# Refining an antibody Fv against an N-acetyltransferase

The target is an N-acetyltransferase from the FCB group of bacteria, possibly a single domain of it. Everything said here about structure and binding is computed, not measured.

Target sequence: MVNHDIKLSEQDHKGRAYLEIDGQTRAEMTYSLAGSKLLIIDHTEVDESLQGQGVGRKLLDKVIELVRERKLKVLPLCPYAKAQFEKDENIQDVLRGK

Starting design: VH: QVQLTESGPGLVAPSQSLSITCTVSGFSVSSYELHWVRQPPGKGLEWLVVISSNGQKHYNSALKSRLSISKDNSKSQVFLKMNSLQTDDTAMYYCARNKSMEYWGQGTTLTVSS VL: DIELTQSPATLSVTPGDSVSLSCRASQSVDVLLHWYQQKSHESPRLLIKYILLLESGIPSRFSGSGSGTDFTLSINSVETEDFGMYFCQQHEGSPWTFGGGTKLEIK

In silico complex, binder last:
Amino acid sequence: MVNHDIKLSEQDHKGRAYLEIDGQTRAEMTYSLAGSKLLIIDHTEVDESLQGQGVGRKLLDKVIELVRERKLKVLPLCPYAKAQFEKDENIQDVLRGK
Amino acid sequence: QVQLTESGPGLVAPSQSLSITCTVSGFSVSSYELHWVRQPPGKGLEWLVVISSNGQKHYNSALKSRLSISKDNSKSQVFLKMNSLQTDDTAMYYCARNKSMEYWGQGTTLTVSS
Amino acid sequence: DIELTQSPATLSVTPGDSVSLSCRASQSVDVLLHWYQQKSHESPRLLIKYILLLESGIPSRFSGSGSGTDFTLSINSVETEDFGMYFCQQHEGSPWTFGGGTKLEIK
């Protein structure tokens, strides 16, 4: 597995954490910024060739870094993110309503 | 370009079954959920059913006994079947992507008439 | 089912007027409330998601506000292309329901 940095891109109220290989997005997690305090994770996609390598969690961790830096709360609507928050108590502090 | 295109029989007799297809391009049906929504002529929108990215299904309980949904990832298609059609099932039928329905097909008209 | 009640049913305005369309939910839908525009003979088009977030390509004269059960779509200085139907939709609780719509028409 080749190590690649997860990048962030944000325009207006929408953003994504993504993995780019050879100029092509191979994995991404998209979010929406609702007001000044809420980040909504709405989609995760990982190319089949990258599945099983922990890329989805790397995307989530990058989004959580952003959330903590900006002091936001998270509403995880996408199934992958929701499942990660449900099983990992160490990141549940950023969930909306906590 | 994200596109959704519905296709169906147009006219069906009462008591028969509807089968309609949503063909998508620009995204994978294995990565997004697809919804069916209908709109009777001159009326509002009614959500019918969703199939999630992993194949899980969730139905409008009022219609659950008559609906089934399936998909074929390799053909980029989602299928809706509705049994026991009556004239009040006459409507435009749409497929749409995700719960926020950011993309809609153009719709396919179903008329249920003798 | 979560009922969404839209009012008024019809709103007749002159281009240039500013308007507000109401959507009220029978129980809280949290932030999971979206607004759609539907012009005659067209598919619905997402305008605003999560109460207040404008979709790409939607003019800034559209805005959304509200919380929980009481939501508003506002159009500042209506243009001729804005006439049509407007629907709210929730996905907090199944079945995912739409409001009955508000028709925005030329006076």
């Amino acid at each position: 597995m080749v190590n690649h940095d997860i990048k962030l891109s944000e325009q207006d109220h929408k953003g994504r954490a993504y993995l780019e290989i050879d100029g092509q997005t191979r994995a991404e997690m998209t979010y929406s910024l609702a007001g000044s305090k809420l980040l909504i994770i709405d989609h995760t996609e990982v190319d089949e060739s990258l599945q099983g390598q922990g890329v989805g969690r790397k995307l989530l961790d990058k989004v959580i870094e952003l959330v903590r830096e900006r002091k936001l709360k998270v509403l995880p609507l996408c199934p992958y993110a929701k499942a990660q928050f449900e099983k990992d108590e160490n990141i549940q502090d950023v969930l909306r309503g906590k | 370009q994200v596109q959704l295109t519905e296709s169906g029989p147009g006219l069906v007799a009462p008591s028969q079954s509807l089968s309609i297809t949503c063909t998508v391009s620009g995204f994978s049906v294995s990565s997004y959920e697809l919804h069916w929504v209908r709109q009777p002529p001159g009326k509002g929108l009614e959500w019918l059913v969703v199939i999630s990215s992993n194949g899980q299904k969730h139905y409008n309980s009022a219609l659950k006994s008559r609906l089934s949904i399936s998909k074929d990832n390799s053909k980029s298609q989602v299928f809706l079947k509705m049994n026991s059609l009556q004239t009040d099932d006459t409507a435009m039928y749409y497929c749409a992507r995700n719960k926020s329905m950011e993309y809609w097909g153009q719709g396919t008209t179903l008329t249920v008439s003798s | 089912d979560i009922e969404l009640t839209q009012s008024p049913a019809t709103l007749s305005v002159t281009p240039g007027d500013s308007v507000s369309l109401s959507c009220r939910a029978s129980q809280s839908v949290d932030v999971l409330l979206h607004w759609y525009q539907q012009k005659s003979h067209e598919s619905p088009r997402l305008l605003i998601k999560y109460i207040l977030l404008l979709e790409s390509g939607i003019p800034s004269r559209f805005s959304g506000s509200g919380s929980g059960t009481d939501f508003t779509l506002s159009i500042n200085s209506v243009e001729t292309e804005d006439f049509g139907m407007y629907f709210c939709q929730q996905h907090e609780g199944s079945p995912w329901t739409f409001g009955g719509g508000t028709k925005l028409e030329i006076k």

Residues are numbered sequentially along each chain. The light chain makes most of the starting contacts. Its Tyr50 lies against target Ser32, Ile40 and Leu77, Val31 against Leu38, Leu32 against Leu77, and Leu53 against His13, Leu33 and Ala34. Light-chain Asp30, Lys49 and Glu55 form salt bridges with target Arg96, Asp42 and Lys14, respectively. Heavy-chain Ser31 touches target Glu45, and Tyr32 hydrogen-bonds to target His43.

## Step 1. CDR-L1

According to the structural model, light-chain D30T with L32N decreases binding. No reliable pose emerges. Threonine lacks the charge that paired Asp30 with target Arg96, and polar asparagine replaces a leucine resting on target Leu77; either could matter.

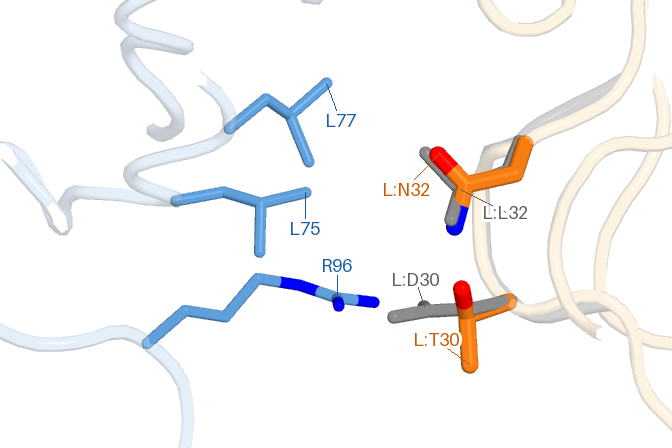
Light-chain D30T and L32N, overlaid on the earlier pose near target Leu75, Leu77 and Arg96, with old side chains gray, new ones orange and target residues blue. Only one of the repeated predictions is pictured each time, with dashes for its possible hydrogen bonds; the text counts only contacts that most of the models share.

## Step 2. CDR-H1 and CDR-L2

If heavy-chain S31N and light-chain Y50H are made, binding is likely to be poorer. The placement becomes uncertain. Smaller, more polar histidine may cover target Ile40 and Leu77 less well than tyrosine, but the change beside target Glu45 could also contribute.

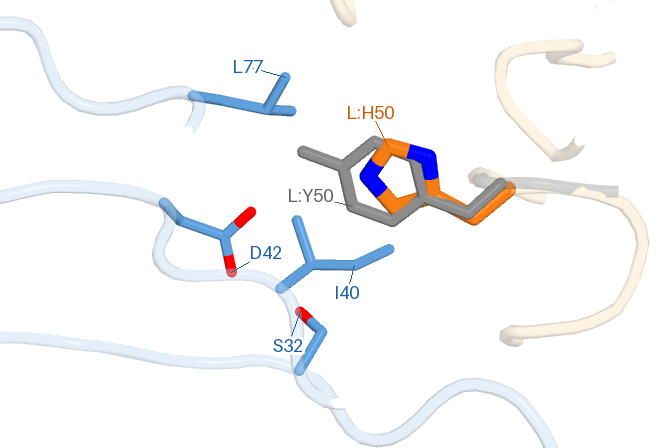
Light-chain Y50H with target Ser32, Ile40, Asp42 and Leu77.

## Step 3. CDR-H1 and CDR-H3

The variant with heavy-chain S30K and K99V is predicted to bind far better. Ser30 had no lasting contact, whereas lysine reaches helical target Glu48 and forms a salt bridge, a plausible source of the gain. Position 99 makes no consistent contact before or after. Light-chain Leu32 also picks up target Leu75. Both substitutions enter the running best.

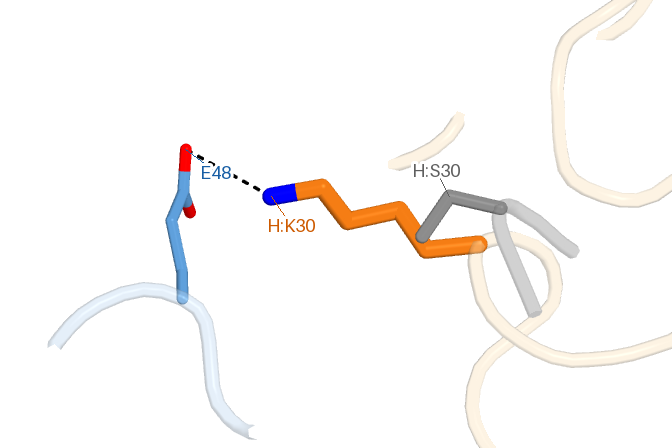
Heavy-chain S30K with target Glu48.

## Step 4. CDR-H2 and CDR-H3

Heavy-chain S52W with S100T looks like an improvement in predicted binding. Neither serine engaged the target, nor does the new threonine. Tryptophan, however, rests on target Pro79, and aromatic faces suit proline rings, which may explain the gain. Both are carried forward.

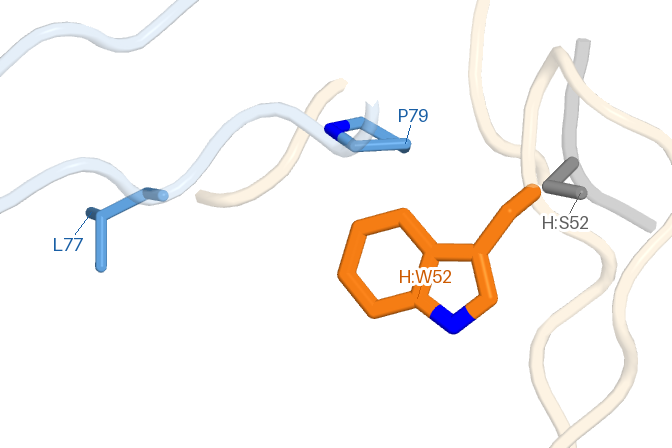
Heavy-chain S52W with target Leu77 and Pro79.

## Step 5. CDR-H1

For heavy-chain K30A with S31F, predicted affinity falls sharply relative to the running best. Alanine gives up the salt bridge to target Glu48. Phenylalanine spreads along target Glu45 to Glu48 but loses the hydrogen bond Ser31 now makes to Glu45. Broader packing apparently cannot repay these polar losses.

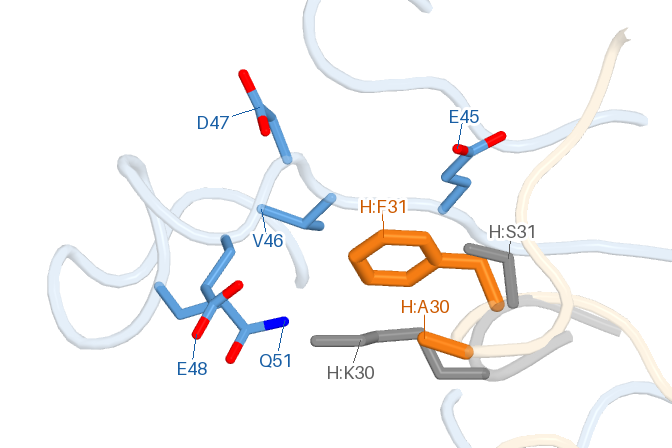
Heavy-chain K30A and S31F with target Glu45, Val46, Asp47 and Glu48.

## Step 6. CDR-H1 and CDR-H2

The computed verdict on heavy-chain S31H with S53E is strongly destabilizing for binding. The complex has no dependable pose. Histidine replaces the hydroxyl bonded to target Glu45, and glutamate brings charge where serine grazed nonpolar target Pro79; their effects cannot be separated.

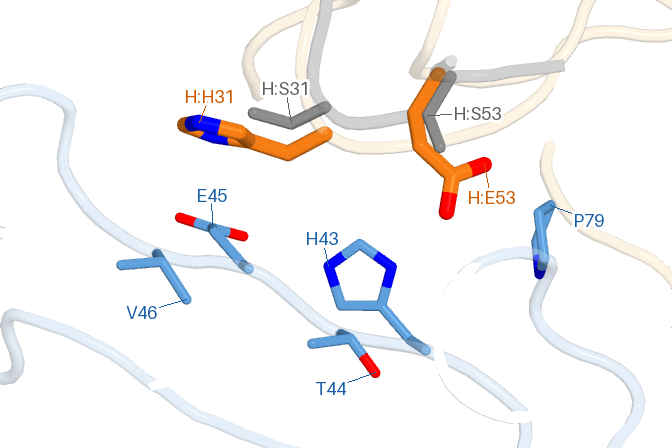
Heavy-chain S31H and S53E near target His43, Glu45 and Pro79.

## Step 7. CDR-L1 and the framework

According to the model, light-chain L32N with K49Y greatly decreases binding. The binder cannot be placed with confidence. Tyrosine removes a framework charge uncomfortably near target Lys14, but asparagine probably suits target Leu75 and Leu77 less well than leucine does.

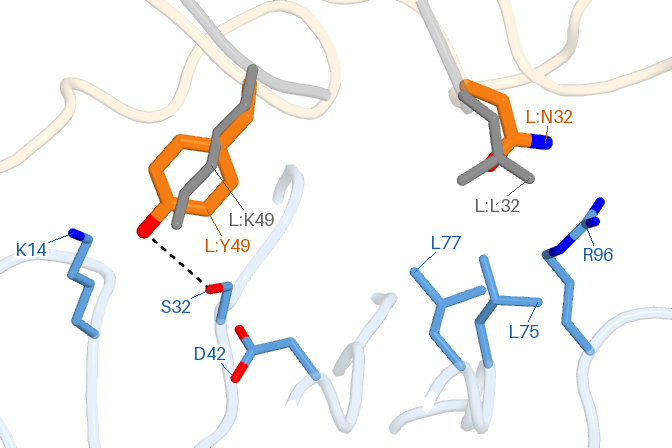
Light-chain L32N and K49Y near target Lys14, Asp42, Leu75 and Leu77.

## Step 8. CDR-H2 and CDR-L1

With heavy-chain S53M and light-chain L32F, binding is likely to be much poorer. No trustworthy pose results. Both new side chains are hydrophobic but larger, so crowding is possible, whether at target Pro79 or against target Leu75 and Leu77.

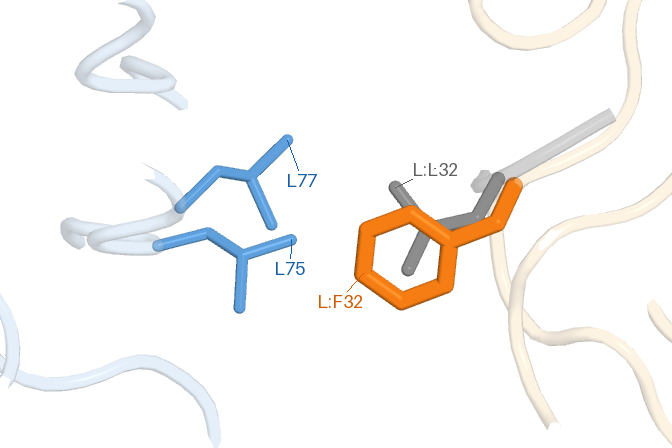
Light-chain L32F with target Leu75 and Leu77.

## Step 9. CDR-L2

The light-chain L52A and L54R variant is predicted to bind better. Position 52 stays out of contact. Leu54 only brushed target His13, whereas Arg54 makes a backbone hydrogen bond to it. Light-chain Ser56 gains a hydrogen bond to target Lys14, and heavy-chain Tyr32 to target Glu45, suggesting subtly improved seating. Both substitutions are kept.

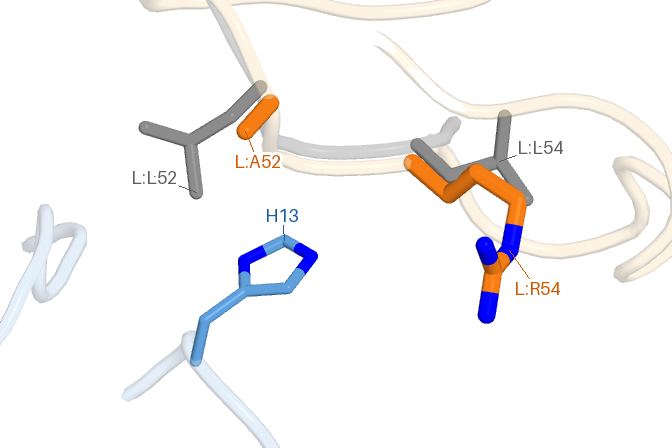
Light-chain L52A and L54R with target His13.

## Step 10. CDR-H3 and CDR-L3

Heavy-chain N98G with light-chain G93N looks like an improvement in the model. Neither position holds a target contact before or after. Light-chain Glu92 gains a salt bridge to target Arg96, while packing on target Leu38 and Ala34 and the heavy-chain Tyr32 bond to Glu45 lapse. The benefit may be indirect, through loop shape. Both join the running best.

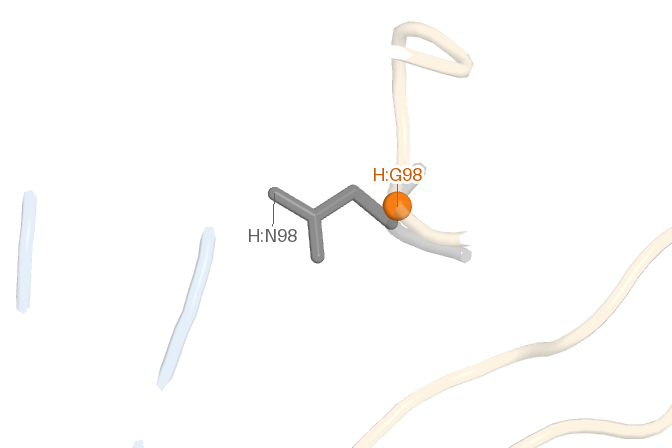
Heavy-chain N98G, with no target residue close enough to draw.

## Step 11. CDR-H1 and CDR-H2

For heavy-chain S31F with Q56V, predicted affinity stays about level. Phenylalanine trades the hydrogen bond to target Glu45 for packing on Glu45 and Val46, and position 56 remains out of contact. Tolerance of Phe31 here suggests that losing Lys30 drove the decline in step 5, although the backgrounds differ. The running best is unchanged.

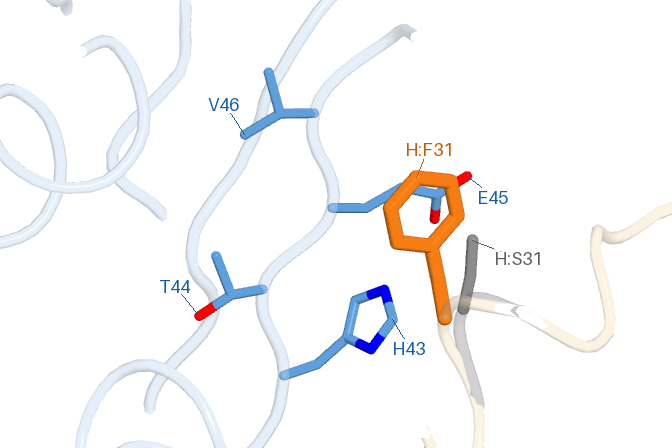
Heavy-chain S31F with target His43, Thr44, Glu45 and Val46.

## Step 12. CDR-L1 and CDR-L2

Light-chain L32D with R54Q is computed to be strongly destabilizing for binding. Aspartate exchanges packing on target Leu75 for a salt bridge to Arg96. Gln54 makes a backbone hydrogen bond to target Lys14, which arginine by now only skimmed. The pose shifts, breaking the heavy-chain hydrogen bonds to target His43 and Glu45, perhaps because a hydrophobic anchor is gone.

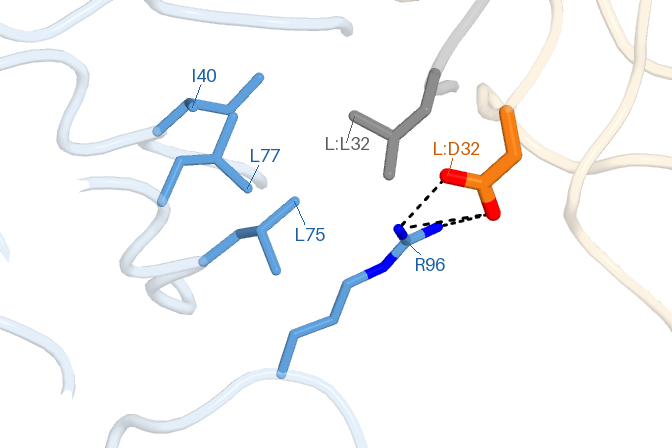
Light-chain L32D with target Ile40, Leu75, Leu77 and Arg96.

## Step 13. CDR-L1 and CDR-L2

According to the model, light-chain L32R with Y50R greatly decreases binding. The pose is unresolved. Charged side chains replace those covering target Ile40, Leu75 and Leu77; burying charge there, near target Arg96, is probably costly.

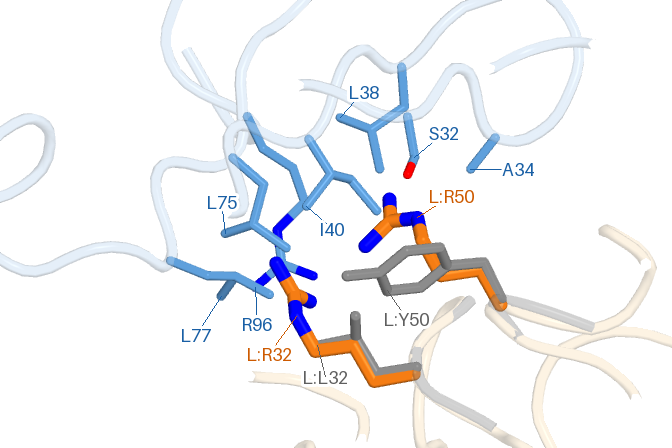
Light-chain L32R and Y50R, overlaid on the earlier pose near target Ile40, Leu75, Leu77 and Arg96.

## Step 14. CDR-H1 and CDR-H2

If heavy-chain Y32K and N54V are made, binding is likely to be much poorer. Lysine forms salt bridges with target Glu28 and Glu45 but abandons tyrosine's hold on His43. Valine only grazes target Pro79, where asparagine packed, and the light-chain Glu92 bridge to target Arg96 disappears. The new charge pairs apparently do not compensate.

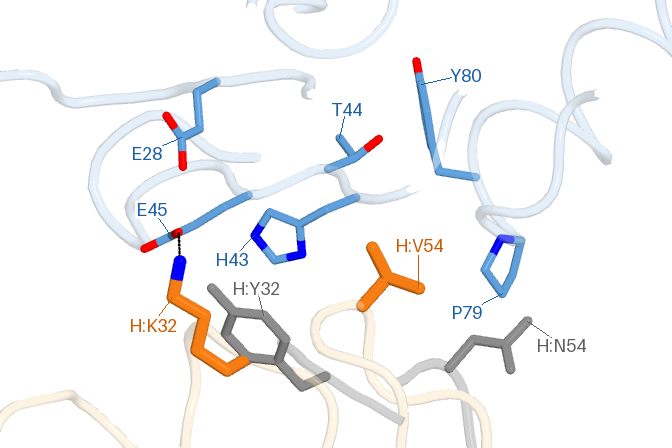
Heavy-chain Y32K and N54V with target Glu28, His43, Glu45 and Pro79.

## Step 15. CDR-H1 and CDR-H2

The heavy-chain S31T and S53D variant is predicted to bind far worse. Threonine touches target Glu45 without serine's hydrogen bond. Aspartate presses on target Pro79, while heavy-chain Asn54 loses that contact. Since position 31 can accept phenylalanine, and every larger residue at 53 accompanies a steep decline, position 53 is the likelier cause.

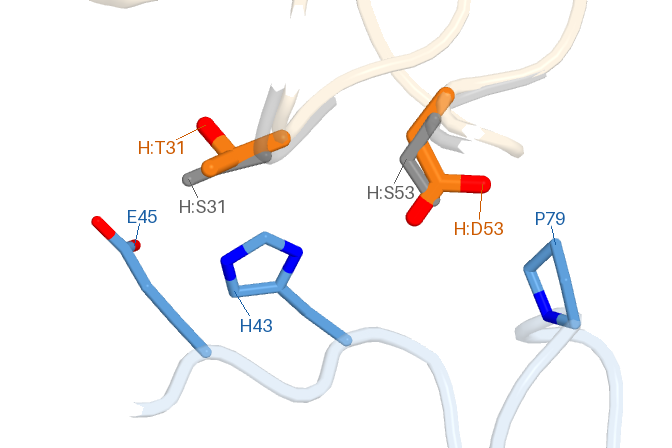
Heavy-chain S31T and S53D with target His43, Glu45 and Pro79.

## Step 16. CDR-H1 and CDR-L3

Heavy-chain S31R with light-chain E92M looks like a setback for predicted binding. Arginine replaces the hydrogen bond to target Glu45 with a salt bridge and touches Asp47, but uncharged methionine forfeits the bridge to target Arg96. That bridge also lapses in step 11 without net cost, so the contacts leave the decline partly unexplained.

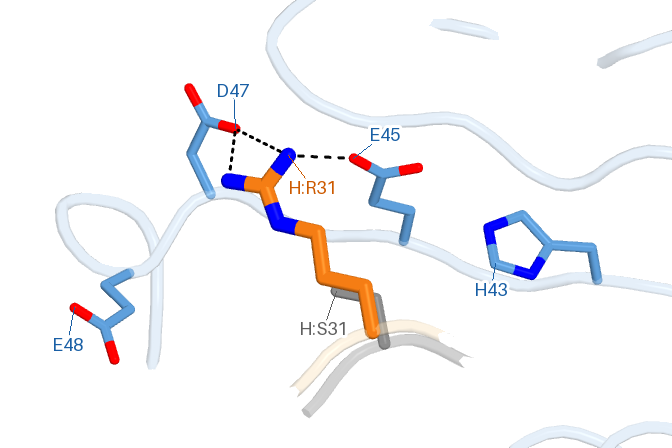
Heavy-chain S31R with target His43, Glu45, Asp47 and Glu48.

## Step 17. CDR-H1 and CDR-L2

For heavy-chain Y32N with light-chain L53I, predicted affinity stays about level. Asparagine scarcely reaches target His43, which tyrosine held, while isoleucine keeps leucine's contact with target His13 and adds Lys14. The changes may offset each other, or both may matter little. Neither is kept.

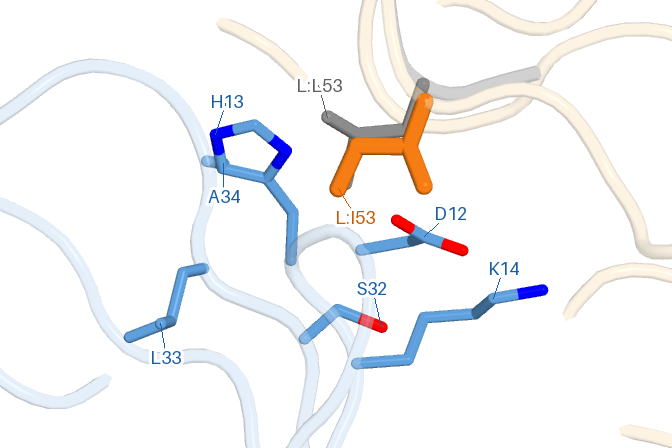
Light-chain L53I with target His13, Lys14, Leu33 and Ala34.

## The resulting design

The overall best comes from step 10. It carries heavy-chain S30K, S52W, N98G, K99V and S100T, and light-chain L52A, L54R and G93N. It is predicted to bind far better than the start, with a confidently modelled interface in which heavy-chain Val99 now contacts target Asp42 and Leu77.

Final design: VH: QVQLTESGPGLVAPSQSLSITCTVSGFSVKSYELHWVRQPPGKGLEWLVVIWSNGQKHYNSALKSRLSISKDNSKSQVFLKMNSLQTDDTAMYYCARGVTMEYWGQGTTLTVSS VL: DIELTQSPATLSVTPGDSVSLSCRASQSVDVLLHWYQQKSHESPRLLIKYIALRESGIPSRFSGSGSGTDFTLSINSVETEDFGMYFCQQHENSPWTFGGGTKLEIK

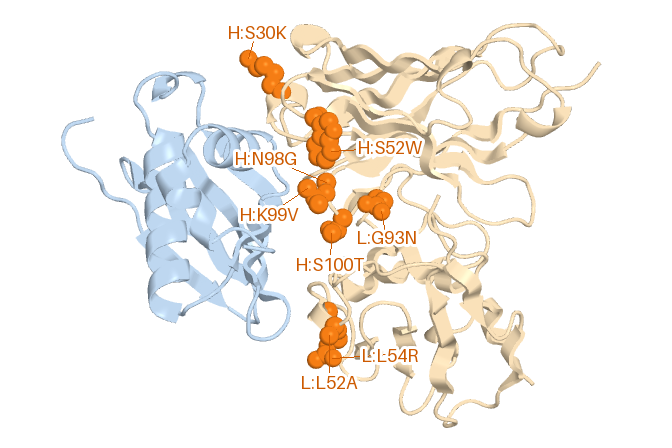
The final complex, with the target pale blue, the binder pale orange and side chains that differ from the start as orange spheres.

## What this target wants

Because substitutions come in pairs, individual preferences remain inferences. The predictions favor a nonpolar center, with light-chain Leu32 and Tyr50 covering target Ile40, Leu75 and Leu77, and an aromatic side chain at heavy-chain 52 against target Pro79.

Around this center they favor complementary charges: heavy-chain Lys30 for target Glu48, light-chain Asp30 and Glu92 for target Arg96, and light-chain Glu55 for target Lys14. Heavy-chain Ser31 and Tyr32 supply hydrogen bonds to target Glu45 and His43, though both positions show some tolerance.

The predictions argue against polar, charged or bulkier replacements for light-chain Leu32, basic replacements for light-chain Tyr50, and enlarging heavy-chain Ser53. They also discourage adding a salt bridge at the expense of established packing.